Side-chain requirements of a minibinder directed at a DUF5675 domain-containing protein

A tryptophan, the only one in the target sequence, lay on a strand within the site examined here, among aromatic neighbours and charged loops. The target was a DUF5675 domain-containing protein, and its partner was a helical minibinder of 65 residues. All structures and changes in binding described here were predicted by computation, and none was measured.

Target sequence: MKDLNILLHRKWCRPNYIIGNLYLNGVFFSNTLEDKDRGLKQSMPLDEIEQCKVYGQTAIPSGRYEVRITYSNRFKRLLPLLLNVPGFEGIRIHAGNTPEDTLGCILVGKNDRIGQVRHSRTIMAKLQQQIDSTILNGGKVFIDIKNNM

Starting binder sequence: MNLKELEQLAEEALEAYKNGDFERYTKLYERYNDEYREIGDKGEADDDFNALMDRMSEKFDKAMQ

The two are predicted to dock like this:
């Protein structure tokens, strides 16, 4: 299969952030950092999502999203964008170190310091290379976001 | 797990990656990741831990190029 299937396993939900494991077609790739888990699910009615979220401080609903590369005015570069995230706009995977950097987005790196990820720019560049390669070869990119049970 | 054991685990994961054994790499790295994440997430990283993490990150970066 030419598609890239990304799994984000949200394993460590802390009071103000989530640490997860990211896998590319079943192969461990990096940690992730997101804002606080508020129990949002893709299947929830939009009005419930809107009532529960706190702008810029809420992890997006768990579920499955297509990912495409688009230009980000915020970052002035091409970045992965998650499509059709209910209750959220402009949700990307990008480089950053702390929850304050995310505004609902997904950061990649190594969680070897409290409340942050390091080596984020290098890891993000490698992730984007794999996404770019998949799209160039005619594949699609999906991210499946699952909370730990 | 002490830092010596943590480094040995990371080195085993690195070797699996270099040999193209990505299933074994993923299992070993997950264990390594769980251990270092626990230390970092608790705020217990010291200078020796930080040096280990930087050293291993560089080794993995080189192997993944």
């Amino acid at each position: 299969m030419k598609d890239l299937n990304i799994l984000l396993h949200r394993k460590w939900c802390r009071p103000n952030y989530i640490i997860g494991n990211l896998y590319l077609n079943g192969v461990f790739f990096s940690n992730t950092l997101e804002d606080k888990d508020r129990g949002l699910k893709q299947s929830m009615p939009l009005d419930e999502i809107e009532q529960c979220k706190v702008y810029g401080q809420t992890a997006i609903p768990s579920g499955r999203y297509e990912v495409r590369i688009t230009y980000s005015n915020r970052f002035k570069r091409l970045l992965p964008l998650l499509l059709n995230v209910p209750g959220f706009e402009g949700i990307r995977i990008h480089a950053g170190n702390t929850p304050e950097d995310t505004l609902g987005c997904i950061l990649v790196g190594k969680n070897d310091r409290i409340g942050q990820v390091r080596h984020s720019r290098t890891i993000m560049a490698k992730l984007q290379q794999q996404i770019d390669s998949t799209i160039l070869n005619g594949g699609k990119v999906f991210i499946d976001i699952k909370n730990n049970m | 797990m002490n830092l010596k054991e943590l480094e040995q685990l990371a080195e085993e994961a690195l070797e699996a990656y270099k040999n193209g054994d990505f299933e074994r790499y993923t299992k070993l790295y997950e264990r390594y990741n769980d251990e270092y994440r626990e230390i970092g997430d608790k705020g217990e990283a010291d200078d020796d831990f930080n040096a280990l993490m930087d050293r291993m990150s560089e080794k993995f970066d080189k192997a993944m190029q």

Each variant was made from, and compared with, the best design up to that point, termed the template. All mutations were in the binder.

Gly40→Phe replaced a helix 2 residue whose backbone hydrogen-bonded to that of target Ile114. Engineered into the starting template, the mutation was predicted to tighten binding greatly. The ring lay against target Asp112, Arg113 and Ile114, and probably covered loop surface that glycine had left exposed, although nearby contacts also shifted. This variant became the template.

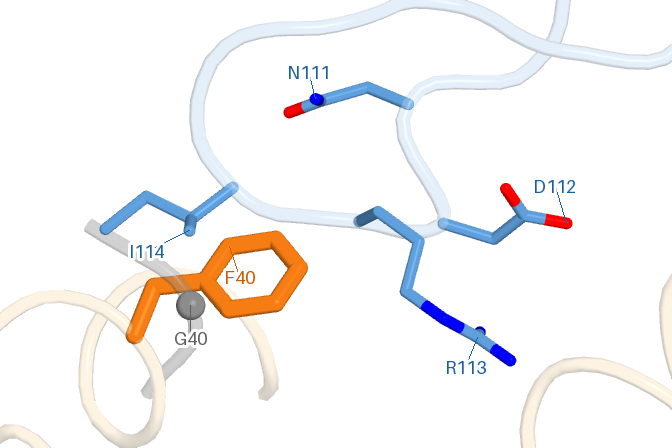
Gly40→Phe, with the old binder overlaid on the new pose, the old residue in gray, the new in orange and target Asn111, Asp112, Arg113 and Ile114 in blue. These views use one predicted model apiece and draw its polar contacts as dashes; a bond that most other predictions lack is treated as absent in the text.

Asn50→Trp enlarged a helix 3 residue that rested against target Arg113. All told, the variant was expected to bind more weakly, and it was set aside. Tryptophan still touched Arg113, but binder Phe40 no longer did, suggesting that the bulky indole disturbed the packing around this arginine.

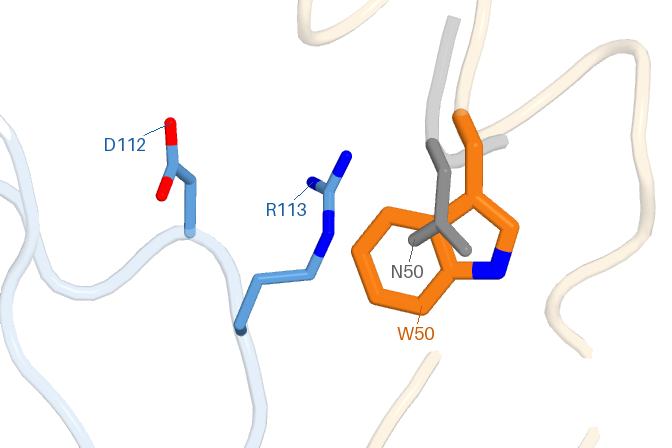
Asn50→Trp beside target Asp112 and Arg113.

Thr26→Leu altered a helix 2 residue that contacted target Tyr23 and Phe28 and hydrogen-bonded to the Phe28 backbone. Following this mutation, predicted binding was far weaker, and the binder could not be placed reliably. Leucine is larger and has no hydroxyl, so crowding or a lost hydrogen bond may have been responsible. Thr26 was retained.

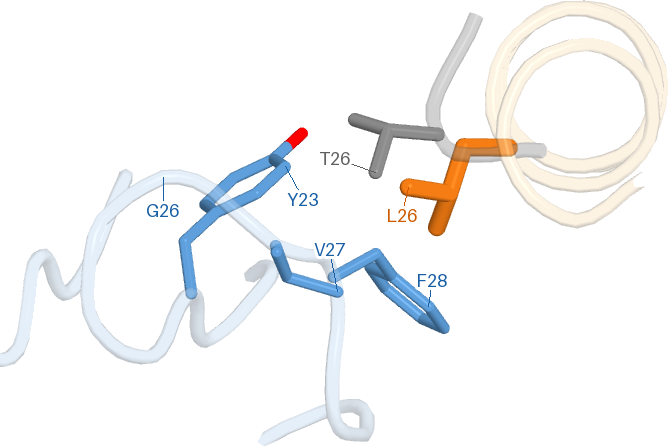
Thr26→Leu with target Tyr23, Gly26, Val27 and Phe28.

Glu30→Val, a turn further along, replaced a side chain that both leaned on target Tyr23 and hydrogen-bonded to it. The computed effect was strongly unfavorable, and the glutamate stayed. Valine kept the packing without the hydrogen bond, while binder Tyr25 lost its bond to the target Phe28 backbone and binder Phe40 parted from target Ile114. The polar link to Tyr23 may therefore have helped to seat the whole helix.

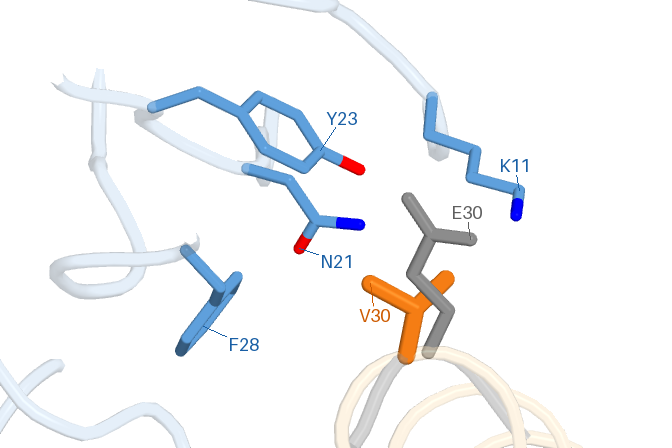
Glu30→Val with target Lys11, Asn21, Tyr23 and Phe28.

Asp61→Leu changed a helix 3 residue that formed a salt bridge with target Lys110 and a hydrogen bond with target His119. Applied to the template, the mutation favored binding in the model and was carried forward. Leucine nestled against target His119 and Ile123, and Lys110 gained a hydrogen bond from binder Tyr29. A nonpolar side chain apparently suited this patch, particularly as the lysine had another partner available.

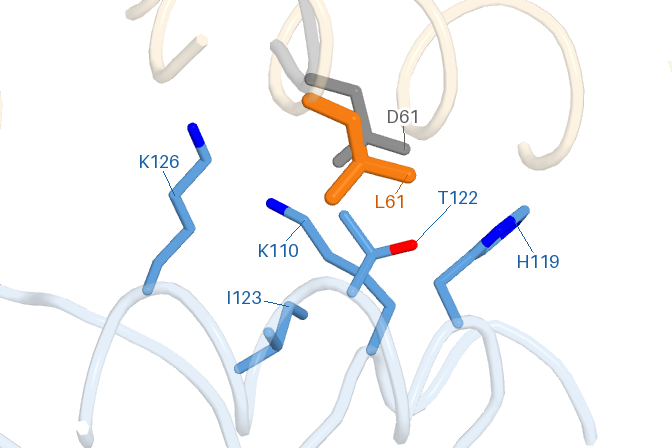
Asp61→Leu among target Lys110, His119, Thr122, Ile123 and Lys126.

Asp54→Ile exchanged a helix 3 carboxylate that lay near the like-charged target Asp112 and formed salt bridges with target Arg113 and Arg118. With this mutation, the predicted hold on the target loosened sharply, and no dependable binding geometry emerged. Leaving the arginines without a polar partner probably cost more than relief of the repulsion could repay. The template was kept.

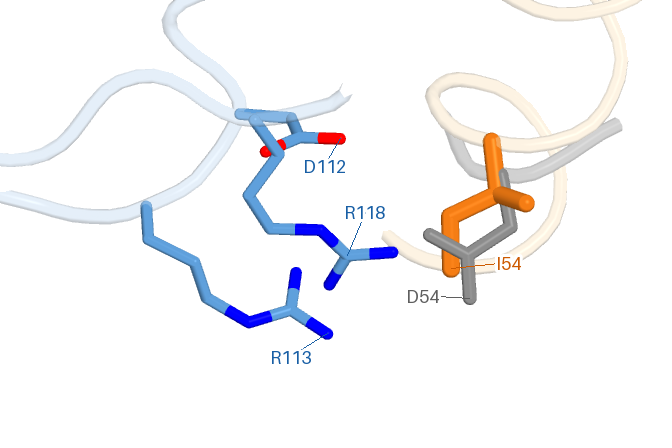
Asp54→Ile with target Asp112, Arg113 and Arg118.

Asp34→Ala shortened the helix 2 residue that formed a salt bridge with target Lys11. Introduced into the template, it was predicted to loosen binding severely and was rejected. The position of the binder became uncertain, so new contacts could not be interpreted, but the charge pair had plausibly served as an anchor.

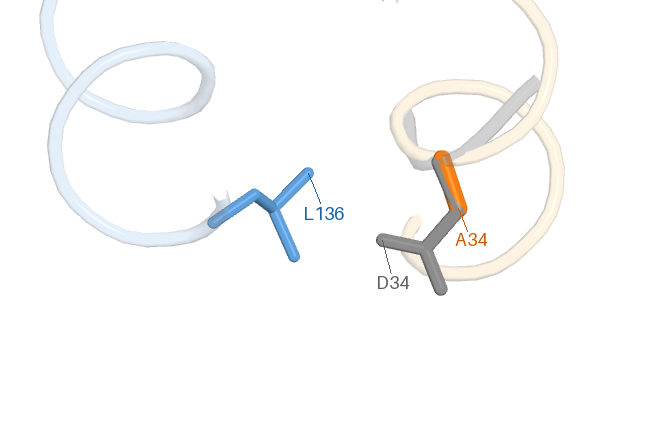
Asp34→Ala, with the old binder overlaid on the new pose and target Leu136 drawn.

Tyr25→Ala removed a helix 2 ring that lay across target Val27 and Phe28, at a position that also hydrogen-bonded to the Phe28 backbone. Overall, this variant was computed to bind far more weakly, and Tyr25 remained. No trustworthy arrangement of the complex was obtained, presumably because a methyl group could not replace the broad contact with the target strand.

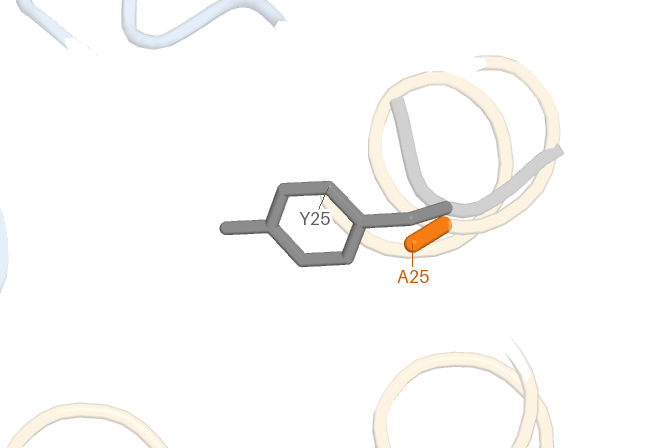
Tyr25→Ala, with the old binder overlaid on the new pose and no target residue near enough to be drawn.

Asn33→Ser trimmed a helix 2 residue that touched target Trp12 and hydrogen-bonded to target Asn21. After the mutation, the binder was expected to bind about as strongly as before, and the template stood. Serine only grazed both residues, which implied that those contacts contributed little.

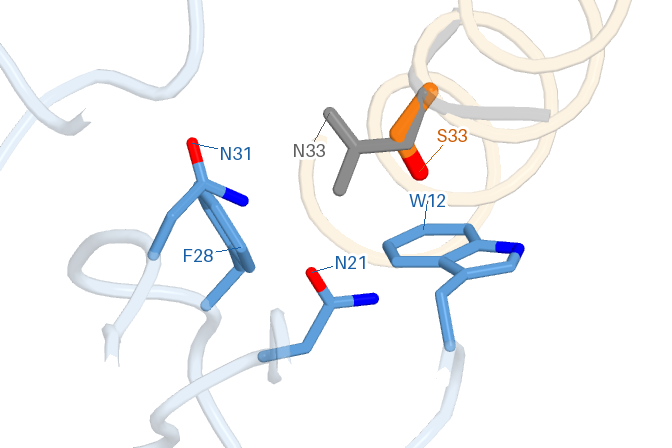
Asn33→Ser with target Trp12, Asn21, Phe28 and Asn31.

Asn50→Asp placed a negative charge where the amide had rested on target Arg113. The predicted effect was negligible, and the mutation was not adopted. Aspartate preserved the packing and added a salt bridge to Arg113, whose benefit may have been offset by the cost of stripping water from the charges.

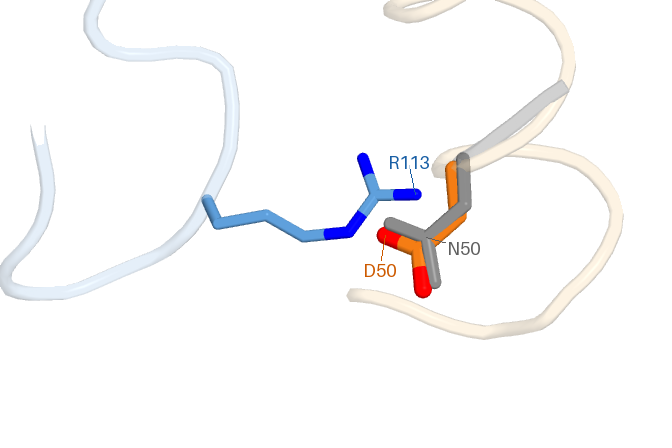
Asn50→Asp beside target Arg113.

Asp41→Leu replaced the helix 2 partner in a salt bridge with target Arg14. Applied to the template, it was essentially neutral for modelled binding and was not kept. Leucine scarcely reached Arg14, so this salt bridge, unlike the one to target Lys11, appeared dispensable.

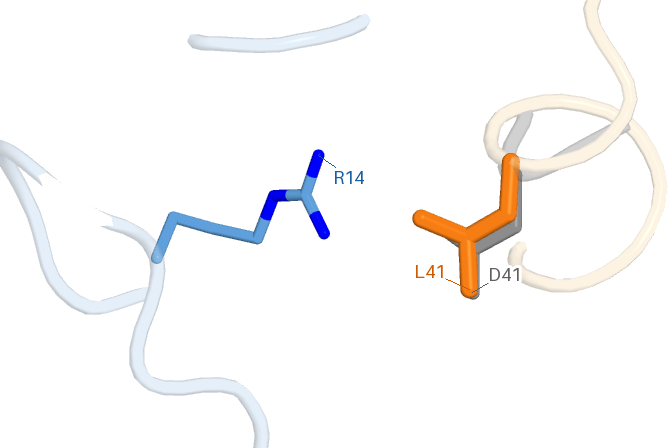
Asp41→Leu beside target Arg14.

Arg37→Gln altered a helix 2 residue that lay against target Trp12, hydrogen-bonded to target Asn111 and approached the positive charge of target Arg14. With glutamine, the computed hold on the target tightened, and the variant became the template. Gln37 kept the Trp12 and Asn111 contacts and hydrogen-bonded to Arg14, while binder Asn33 gained a bond to target Asn31. The likely benefit was the conversion of a repulsion into a polar attraction.

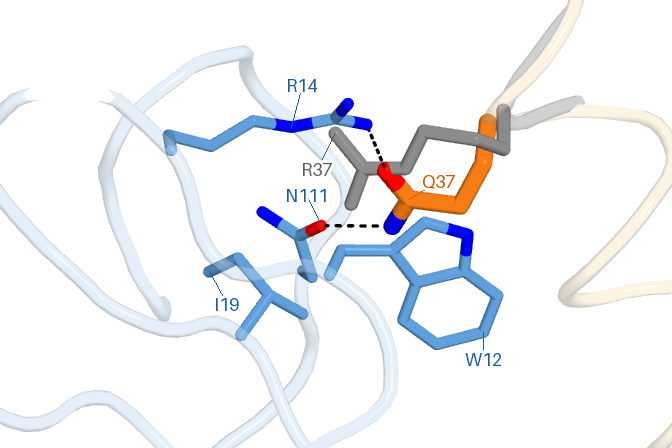
Arg37→Gln among target Trp12, Arg14, Ile19 and Asn111.

Asp54→Asn neutralized the residue that paired with target Arg113 and Arg118 close to target Asp112. Built into the template, the mutation was predicted to preserve binding, and it was not carried forward. Asparagine hydrogen-bonded to both arginines. Taken with the isoleucine variant, this suggested that the position needed a polar partner for them, though not necessarily a charged one.

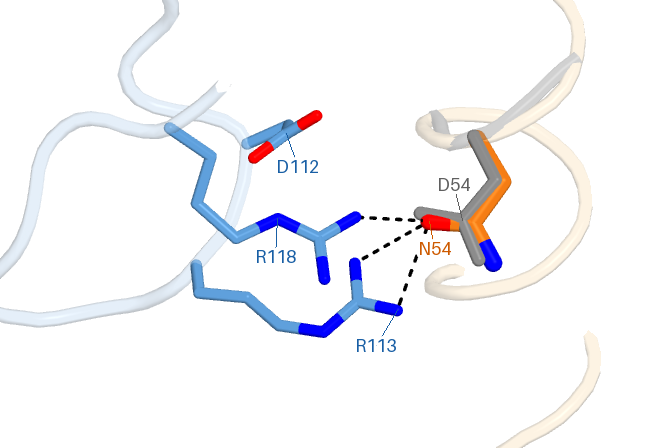
Asp54→Asn with target Asp112, Arg113 and Arg118.

Asp41→Gln substituted a longer, neutral side chain for the aspartate paired with target Arg14. On balance, the variant bound no differently in the model, and Asp41 stayed. A hydrogen bond to Arg14 replaced the salt bridge, consistent with the tolerance already seen for leucine.

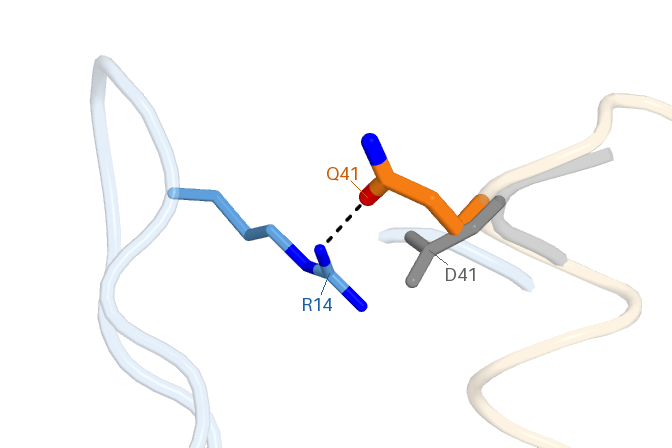
Asp41→Gln beside target Arg14.

Glu58→Arg reversed the charge of a helix 3 residue that only brushed target His119. Following the reversal, predicted binding was about as strong as before, and the template was unchanged. Arginine found no lasting partner on the target, as might be expected at the margin of an interface.

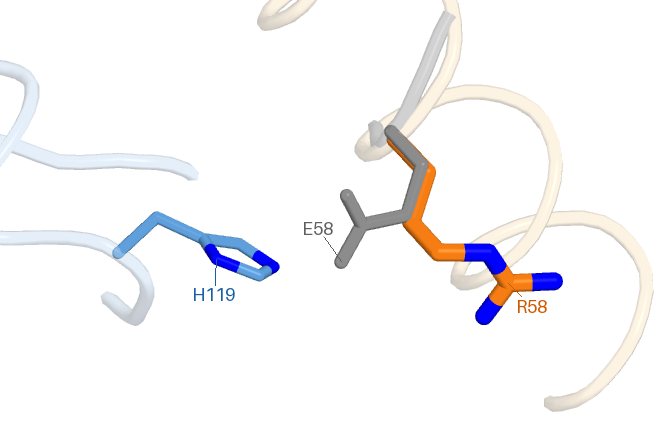
Glu58→Arg near target His119.

Met64→Phe introduced a ring near the end of helix 3, where methionine touched target Phe29 and Lys126. It had no appreciable effect on computed binding, and Met64 was retained. Phenylalanine met the same residues, so either nonpolar side chain seemed adequate.

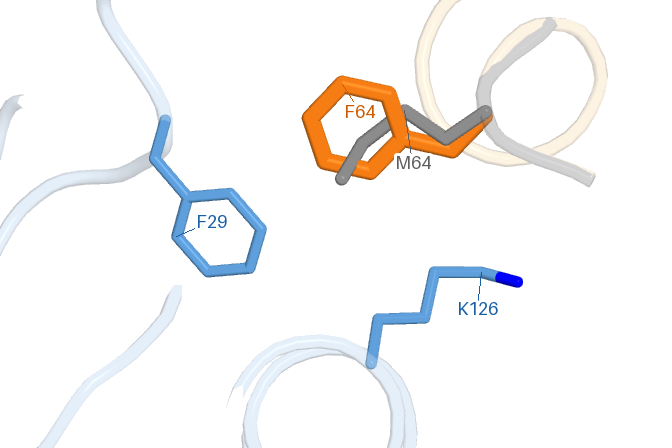
Met64→Phe with target Phe29 and Lys126.

The best design overall was Arg37→Gln/Gly40→Phe/Asp61→Leu. It was predicted to bind far better than the starting binder, and its interface was modelled with confidence.

Final binder sequence: MNLKELEQLAEEALEAYKNGDFERYTKLYERYNDEYQEIFDKGEADDDFNALMDRMSEKFLKAMQ

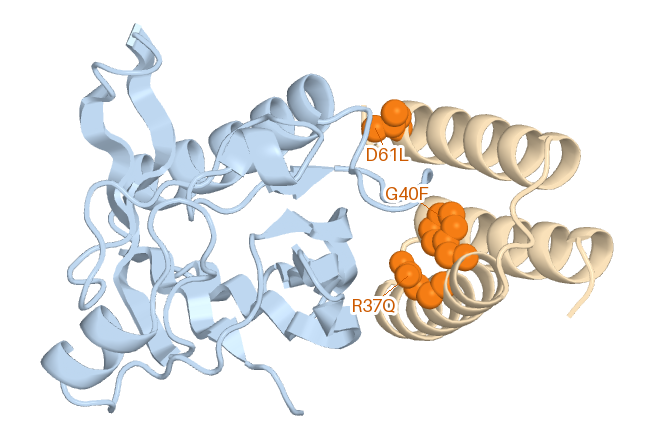
The final complex, with the target in pale blue, the binder in pale orange and the side chains that differ from the start as orange spheres.

Against this target, the predictions favored a helix 2 that met the strands with closely matched side chains. Binder Tyr25 and Thr26 combined packing with hydrogen bonds to the target Phe28 backbone, Glu30 bonded to target Tyr23, and Asp34 paired with target Lys11. Further along, a neutral amide was preferred at binder position 37, near target Arg14, and an aromatic ring at position 40, against target Arg113 and Ile114. On helix 3, the predictions favored aspartate or asparagine at position 54, facing target Arg113 and Arg118, and leucine at position 61, against target His119 and Ile123.

Binder positions 33, 41, 58 and 64 tolerated the substitutions tried, and position 50 accepted a small acid. The predictions argued against truncating Tyr25, placing nonpolar side chains at positions 26, 30, 34 or 54, adding bulk at position 50, or setting a positive charge beside target Arg14.